Mutations in a minibinder against single-stranded DNA-binding protein

Our target was single-stranded DNA-binding protein from Alphaproteobacteria.

Target sequence: MNNVNLVGRIAKDPELRTAGRTDITTIIVATDRPKLDKEGKTYKDPQTGFTAKEVEFHKVTTFNGLAEAIANNRKKGDLVAVEGRLHYTKWQDNGVDRYGCEIIADRVEFY

Starting minibinder: SNRMILVYYLKILYKEVKKTGNKRLTRMTKRIIKKGTNFKVEDVIDILVFAIINLRSPIIHKLIKIMKKILKKIVKSA

Structures and outcomes alike were computed rather than measured, with each effect reflecting how a predicted interface was rated.

We began with Ile45Met/Lys72Tyr. Ile45, in the binder's third helix, rested on target Val7, Leu79 and Tyr111, while Lys72, in the fourth, touched that tyrosine and formed a salt bridge with target Glu109. Predicted affinity decreased, so we kept the starting design. The mutant could not be placed reliably on the target. A poorer hydrophobic fit or the lost charge may have been responsible.

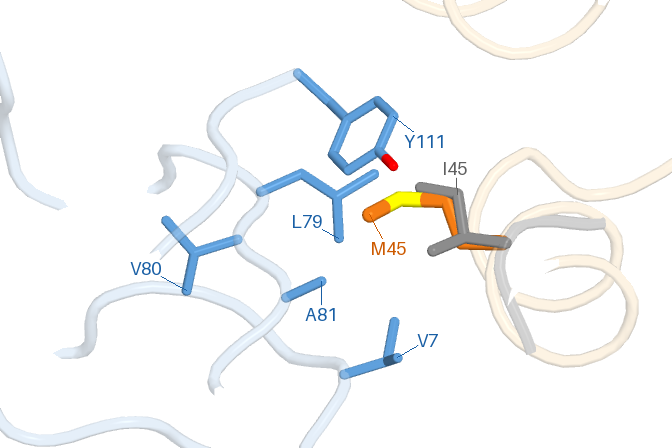
Ile45Met laid onto the earlier pose, with the old side chain gray, the new one orange, and target Val7, Leu79, Ala81 and Tyr111 blue. Only one of the repeated predictions is pictured each time, with dashes for its possible hydrogen bonds; the text goes by what most predictions agree on, which may be fewer bonds.

Next came Glu42Asp/Val75Ile. In the third helix, Glu42 paired with target Arg9 and leaned on Leu79; in the fourth, Val75 touched target Tyr111. This mutant was expected to be a weaker binder, and its position was uncertain. Aspartate shortens the reach of the charge and isoleucine adds bulk, so either could have disturbed the fit.

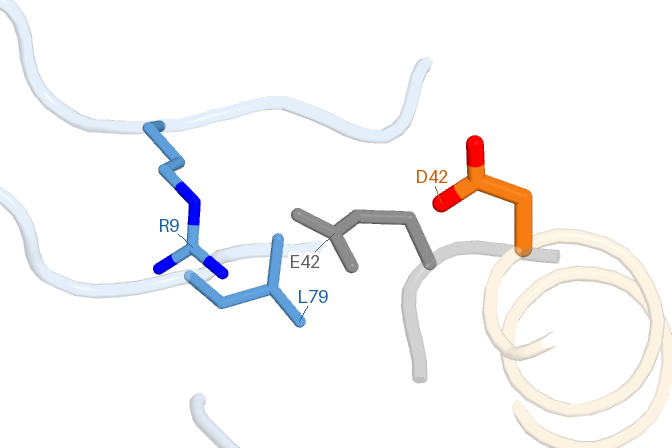
Glu42Asp beside target Arg9 and Leu79.

Asp46Met changed a third-helix residue that only grazed target Val7. Predicted affinity increased, and this became the best design so far. Methionine also just brushed Val7, so the contacts did not explain the gain. Perhaps it helped to remove a charge from beside a hydrophobic surface.

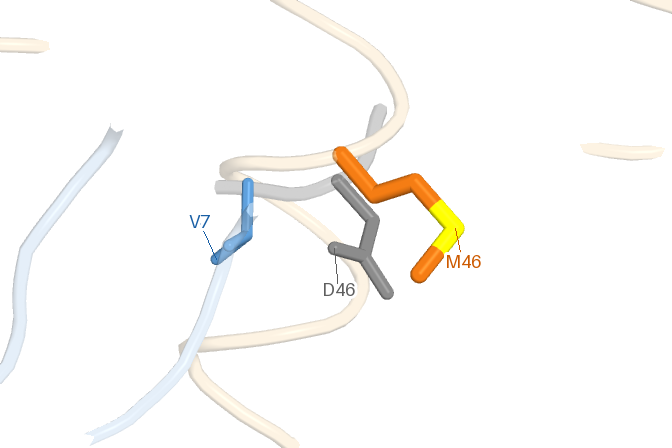
Asp46Met beside target Val7.

With Met46 carried forward, we tried Glu16Tyr, in the first helix, where glutamate made no lasting contact with the target. The mutation was predicted to be harmless but brought no gain, and was not kept. Tyrosine stayed clear of the target too, which probably explains the indifference.

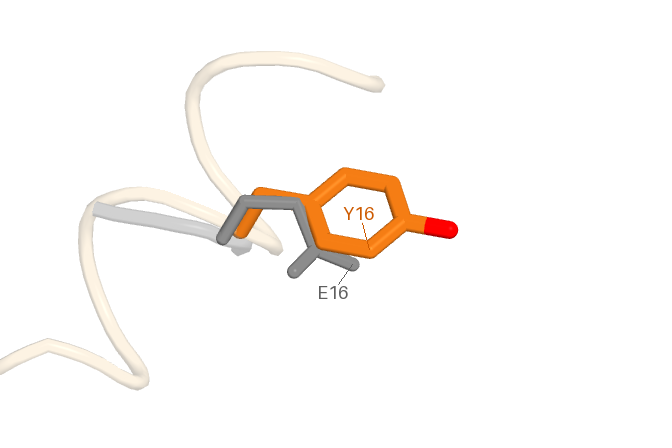
Glu16Tyr, with no target residue close enough to draw.

Lys40Glu/Ile53Gln replaced a loop lysine near the like charge of target Lys53 and a third-helix isoleucine lying against target Asn5. Predicted affinity held about level, and we kept neither mutation. Glu40 found no steady partner, Gln53 hydrogen-bonded to Asn5, and binder Glu42 now touched target Val7. Removing a repulsion and adding a hydrogen bond apparently gave no net benefit, perhaps because water competes for such polar groups.

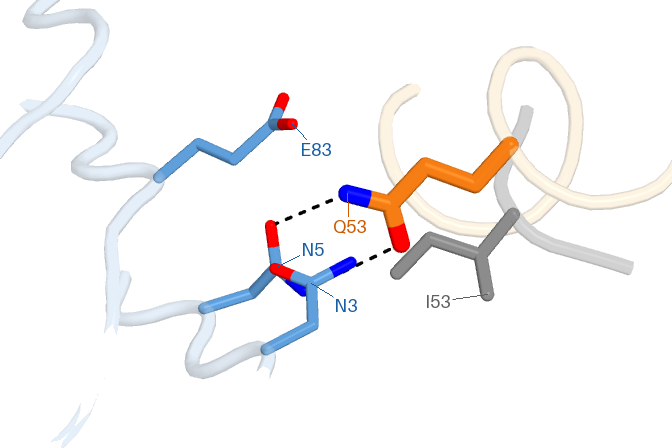
Ile53Gln with target Asn3, Asn5 and Glu83.

Lys40Ser/Ile45Ser changed the same lysine near target Lys53, along with the isoleucine covering target Val7, Leu79 and Tyr111. Predicted affinity fell sharply, and no dependable arrangement of the complex emerged. Serine is too small and polar to cover a hydrophobic patch, making position 45 the likelier cause, though it was not tested alone.

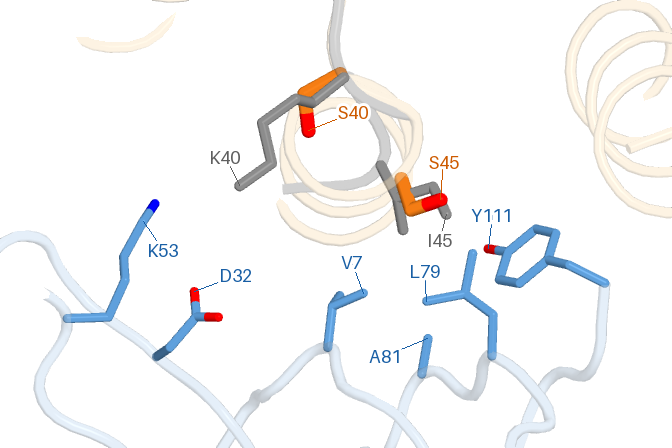
Lys40Ser/Ile45Ser with target Val7, Lys53, Leu79 and Tyr111.

Lys72Thr came by itself, replacing the lysine that paired with target Glu109 and lay against Tyr111. It was predicted to be harmful. Threonine made no salt bridge and scarcely reached the tyrosine, suggesting that this position benefited from length, positive charge or both.

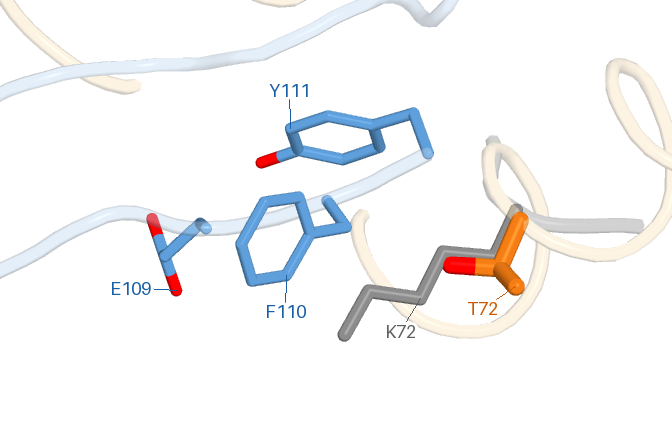
Lys72Thr with target Glu109, Phe110 and Tyr111.

In Glu42Thr/Ile53Gln, the original glutamate had met target Arg9 and Leu79, and the isoleucine target Asn5. Predicted affinity was essentially unchanged, leaving Asp46Met as the best design so far. Thr42 settled against target Val7, and Gln53 hydrogen-bonded to target Asn5 and Glu83. Either the Arg9 salt bridge mattered little, or the new contacts made up for its loss.

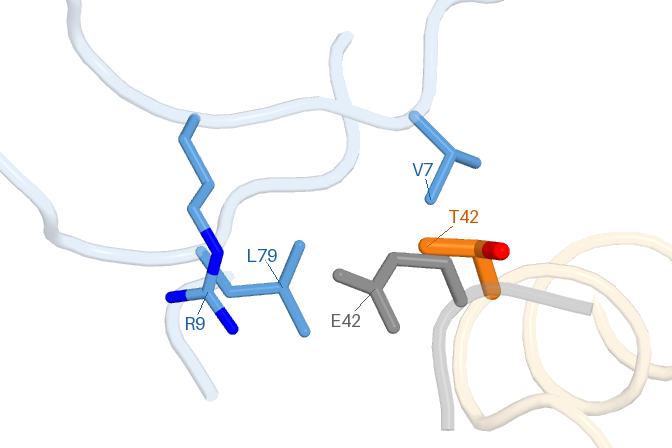
Glu42Thr with target Val7, Arg9 and Leu79.

Glu42Asp/Ile45Tyr altered two neighbors on one helical face, the partner of target Arg9 and the isoleucine on target Val7, Leu79 and Tyr111. The result was expected to be a much weaker binder, and its contacts could not be assigned with confidence. A large ring may not have fitted where isoleucine sat, although aspartate had also appeared in an earlier unfavorable pair.

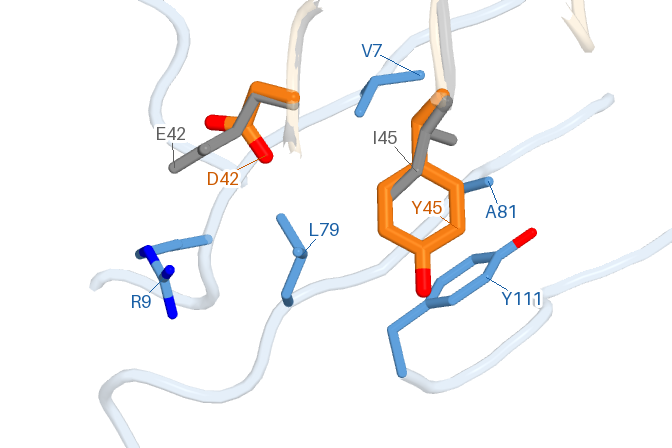
Glu42Asp/Ile45Tyr laid onto the earlier pose, with target Val7, Arg9, Leu79 and Tyr111.

Ile45Gln/Lys72Tyr exchanged that same isoleucine and the lysine reaching target Glu109 and Tyr111. Predicted affinity decreased greatly, with no convincing placement of the binder. Burying an amide against hydrophobic residues is costly, and losing the lysine may have added to the damage.

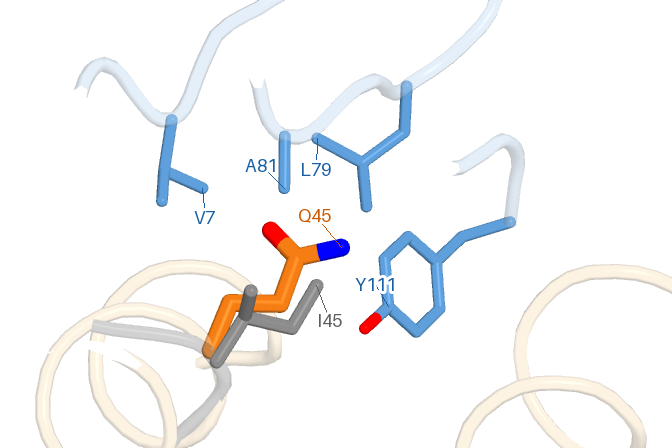
Ile45Gln laid onto the earlier pose, with target Val7, Leu79, Ala81 and Tyr111.

Then we had Ile53Arg/Val75Trp, where isoleucine had touched target Asn5 and valine target Tyr111. The pair was predicted to be very harmful, and the binding geometry was left unresolved. Both replacements are much larger, so crowding at either site was plausible.

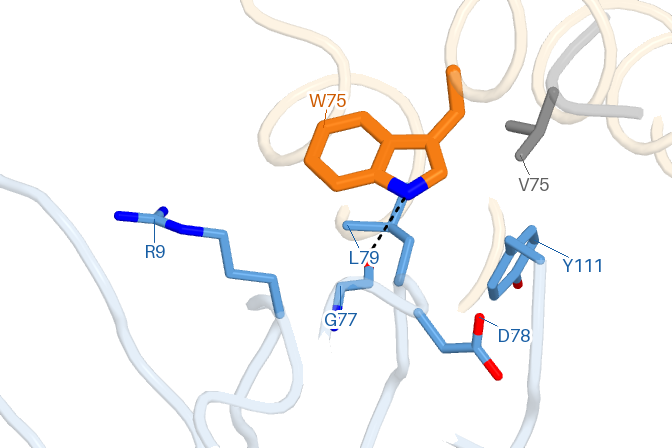
Val75Trp with target Arg9, Gly77, Asp78, Leu79 and Tyr111.

Phe50Leu/Ile53Gln lay within the third helix, where Phe50 had no consistent target contact and Ile53 rested on target Asn5. Predicted affinity rose, and both mutations joined Met46 in the best design so far. Leu50 brushed Asn5, while Gln53 hydrogen-bonded to Asn5 and target Glu83. Binder Met46 now lay against Asn5 and target Val7, and binder Glu42 against Val7, although the salt bridges from binder Glu42 and Lys72 disappeared. Since Gln53 had appeared in two neutral pairs, the smaller leucine may have let the helix settle better, but neither mutation was isolated.

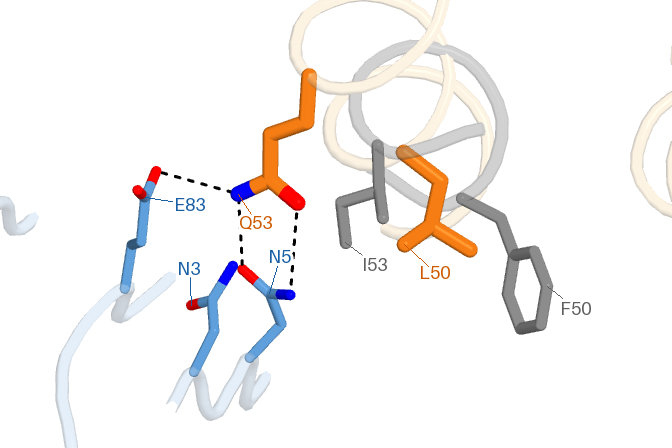
Phe50Leu/Ile53Gln with target Asn3, Asn5 and Glu83.

On that background came Glu42Met/Leu71Ile. Glu42 lay on target Val7 and Leu79, and Leu71, in the fourth helix, on target Tyr111. There was a large fall in predicted affinity. Met42 touched target Gly8 and Leu79, and Ile71 still met the tyrosine, but binder Met46 lost its packing and Gln53 its bond to target Glu83. One or both mutations may have shifted the third helix.

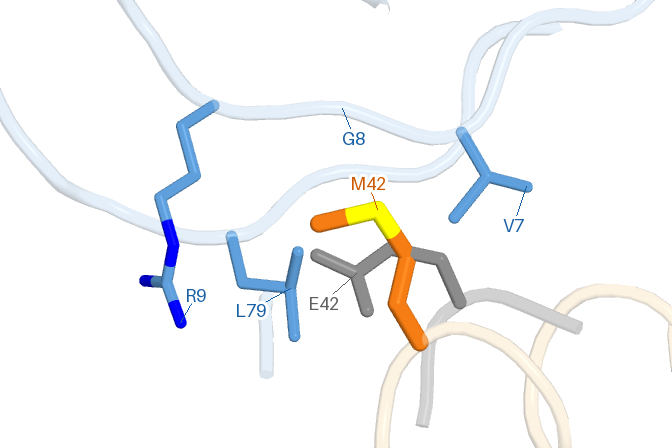
Glu42Met with target Val7, Gly8, Arg9 and Leu79.

Leu71Phe/Lys72Met changed adjacent residues that both leaned on target Tyr111. This mutant was expected to be a far weaker binder, and it yielded no trustworthy complex. Phenylalanine might have crowded the tyrosine, while methionine kept much of lysine's length but none of its charge.

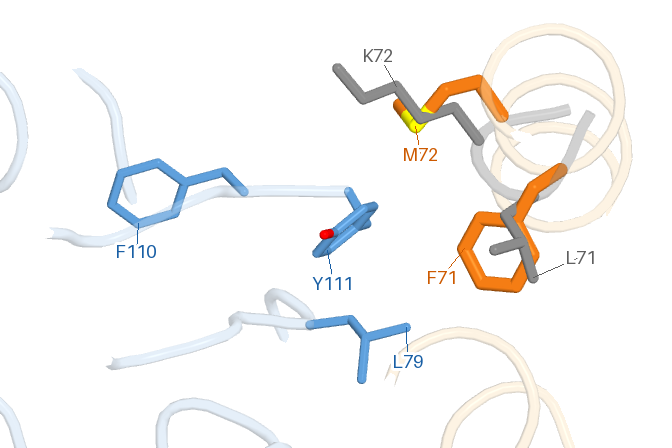
Leu71Phe/Lys72Met with target Leu79, Phe110 and Tyr111.

Ile52Arg/Lys72Arg replaced a third-helix isoleucine with no regular target partner and the lysine on target Tyr111. The pair was predicted to be helpful and was carried into the best design so far. Arg52 formed a salt bridge with target Glu83 and lay against target Arg107, despite their like charges. Arg72 kept the tyrosine contact and hydrogen-bonded to the backbone of target Phe110. Binder Val49 and Lys68 lost packing against target Asn5 and Glu109, respectively. The new polar contacts probably outweighed those losses, though we could not divide the credit.

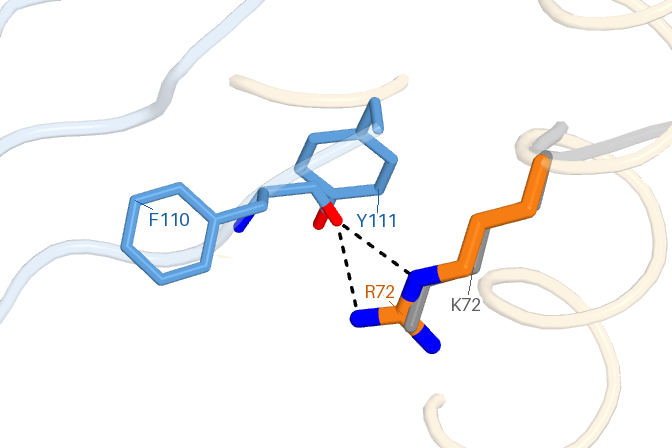
Lys72Arg with target Phe110 and Tyr111.

Arg52Tyr/Gln53Leu then changed the arginine meeting target Glu83 and Arg107 and the glutamine bonded to target Asn5 and Glu83. Predicted affinity fell steeply. Tyr52 had no stable contact, Leu53 only skimmed Asn5 and Glu83, and binder Met46 left Asn5. Binder Glu42 and Arg72 gained salt bridges and Val49 returned to Asn5, but these apparently could not replace the polar network around Glu83.

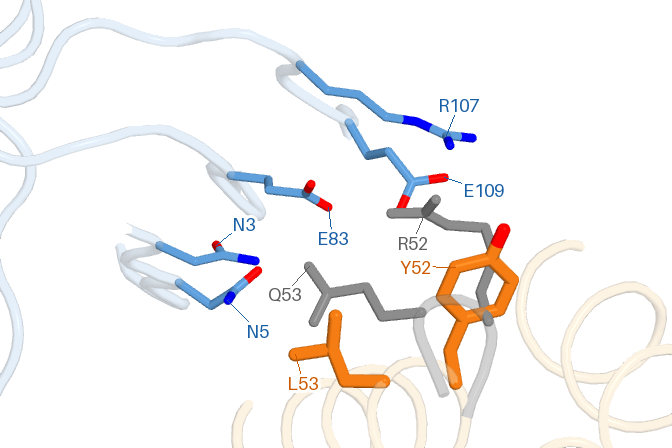
Arg52Tyr/Gln53Leu with target Asn5, Glu83 and Arg107.

In Met46Lys/Met67Ile, the first methionine had stretched across target Asn5, Leu6 and Val7, while the second, in the fourth helix, had no persistent target contact. Predicted affinity decreased markedly. Lys46 retained only Val7, and Ile67 remained off the interface. Lost packing and a charge beside the valine seemed the likelier cause, although Ile67 could have affected the binder's fold.

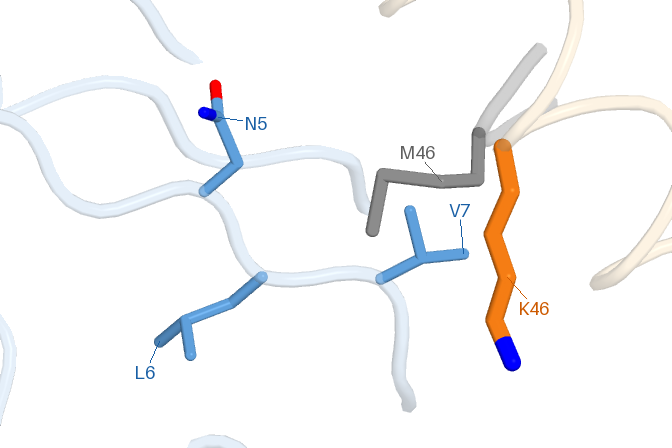
Met46Lys with target Asn5, Leu6 and Val7.

Arg52Glu/Arg72Pro replaced one arginine contacting target Glu83 and Arg107 and another contacting target Phe110 and Tyr111. Together they were predicted to be strongly harmful. Glu52 paired with Arg107 but sat near the like charge of target Glu109, and Pro72 made no steady contact. Proline also tends to disrupt helices, so either mutation could have contributed.

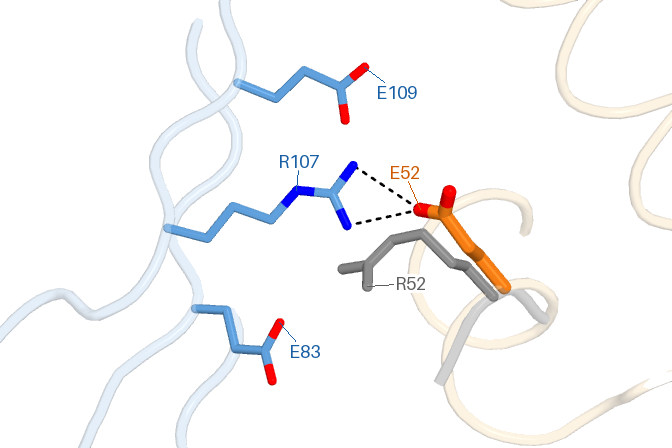
Arg52Glu with target Glu83, Arg107 and Glu109.

The best design overall was therefore Asp46Met/Phe50Leu/Ile52Arg/Ile53Gln/Lys72Arg. It had a confidently modelled interface and was expected to be a much stronger binder than the start.

Its sequence: SNRMILVYYLKILYKEVKKTGNKRLTRMTKRIIKKGTNFKVEDVIMILVLARQNLRSPIIHKLIKIMKKILRKIVKSA

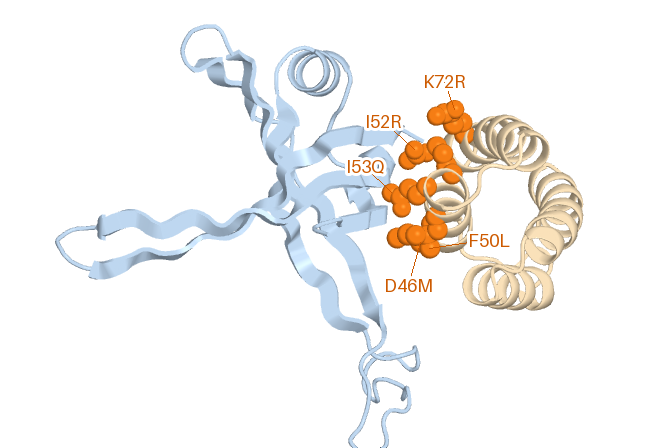
The whole final complex, with the target pale blue, the binder pale orange and side chains differing from the start as orange spheres.

So what did this target want? The predictions favored hydrophobic cover for its strands, with binder Ile45 on target Val7 and Leu79, reaching the loop residue Tyr111, and binder Met46 across target Asn5 to Val7. Beside that patch they favored polar partners, Arg52 for target Glu83 and Gln53 for Asn5 and Glu83, accompanied by leucine at binder position 50. From the fourth helix, Lys68, Leu71, Arg72 and Val75 surrounded Tyr111, with the long, positive side chains also reaching target Glu109 and the Phe110 backbone.

The predictions argued against a charge at binder position 46, a short side chain at 72, polar or differently shaped replacements for Ile45, aromatic bulk at 71 or 75, and giving up the polar pair at 52 and 53. Most of those warnings came from paired mutations, so they applied most firmly to the combinations tried.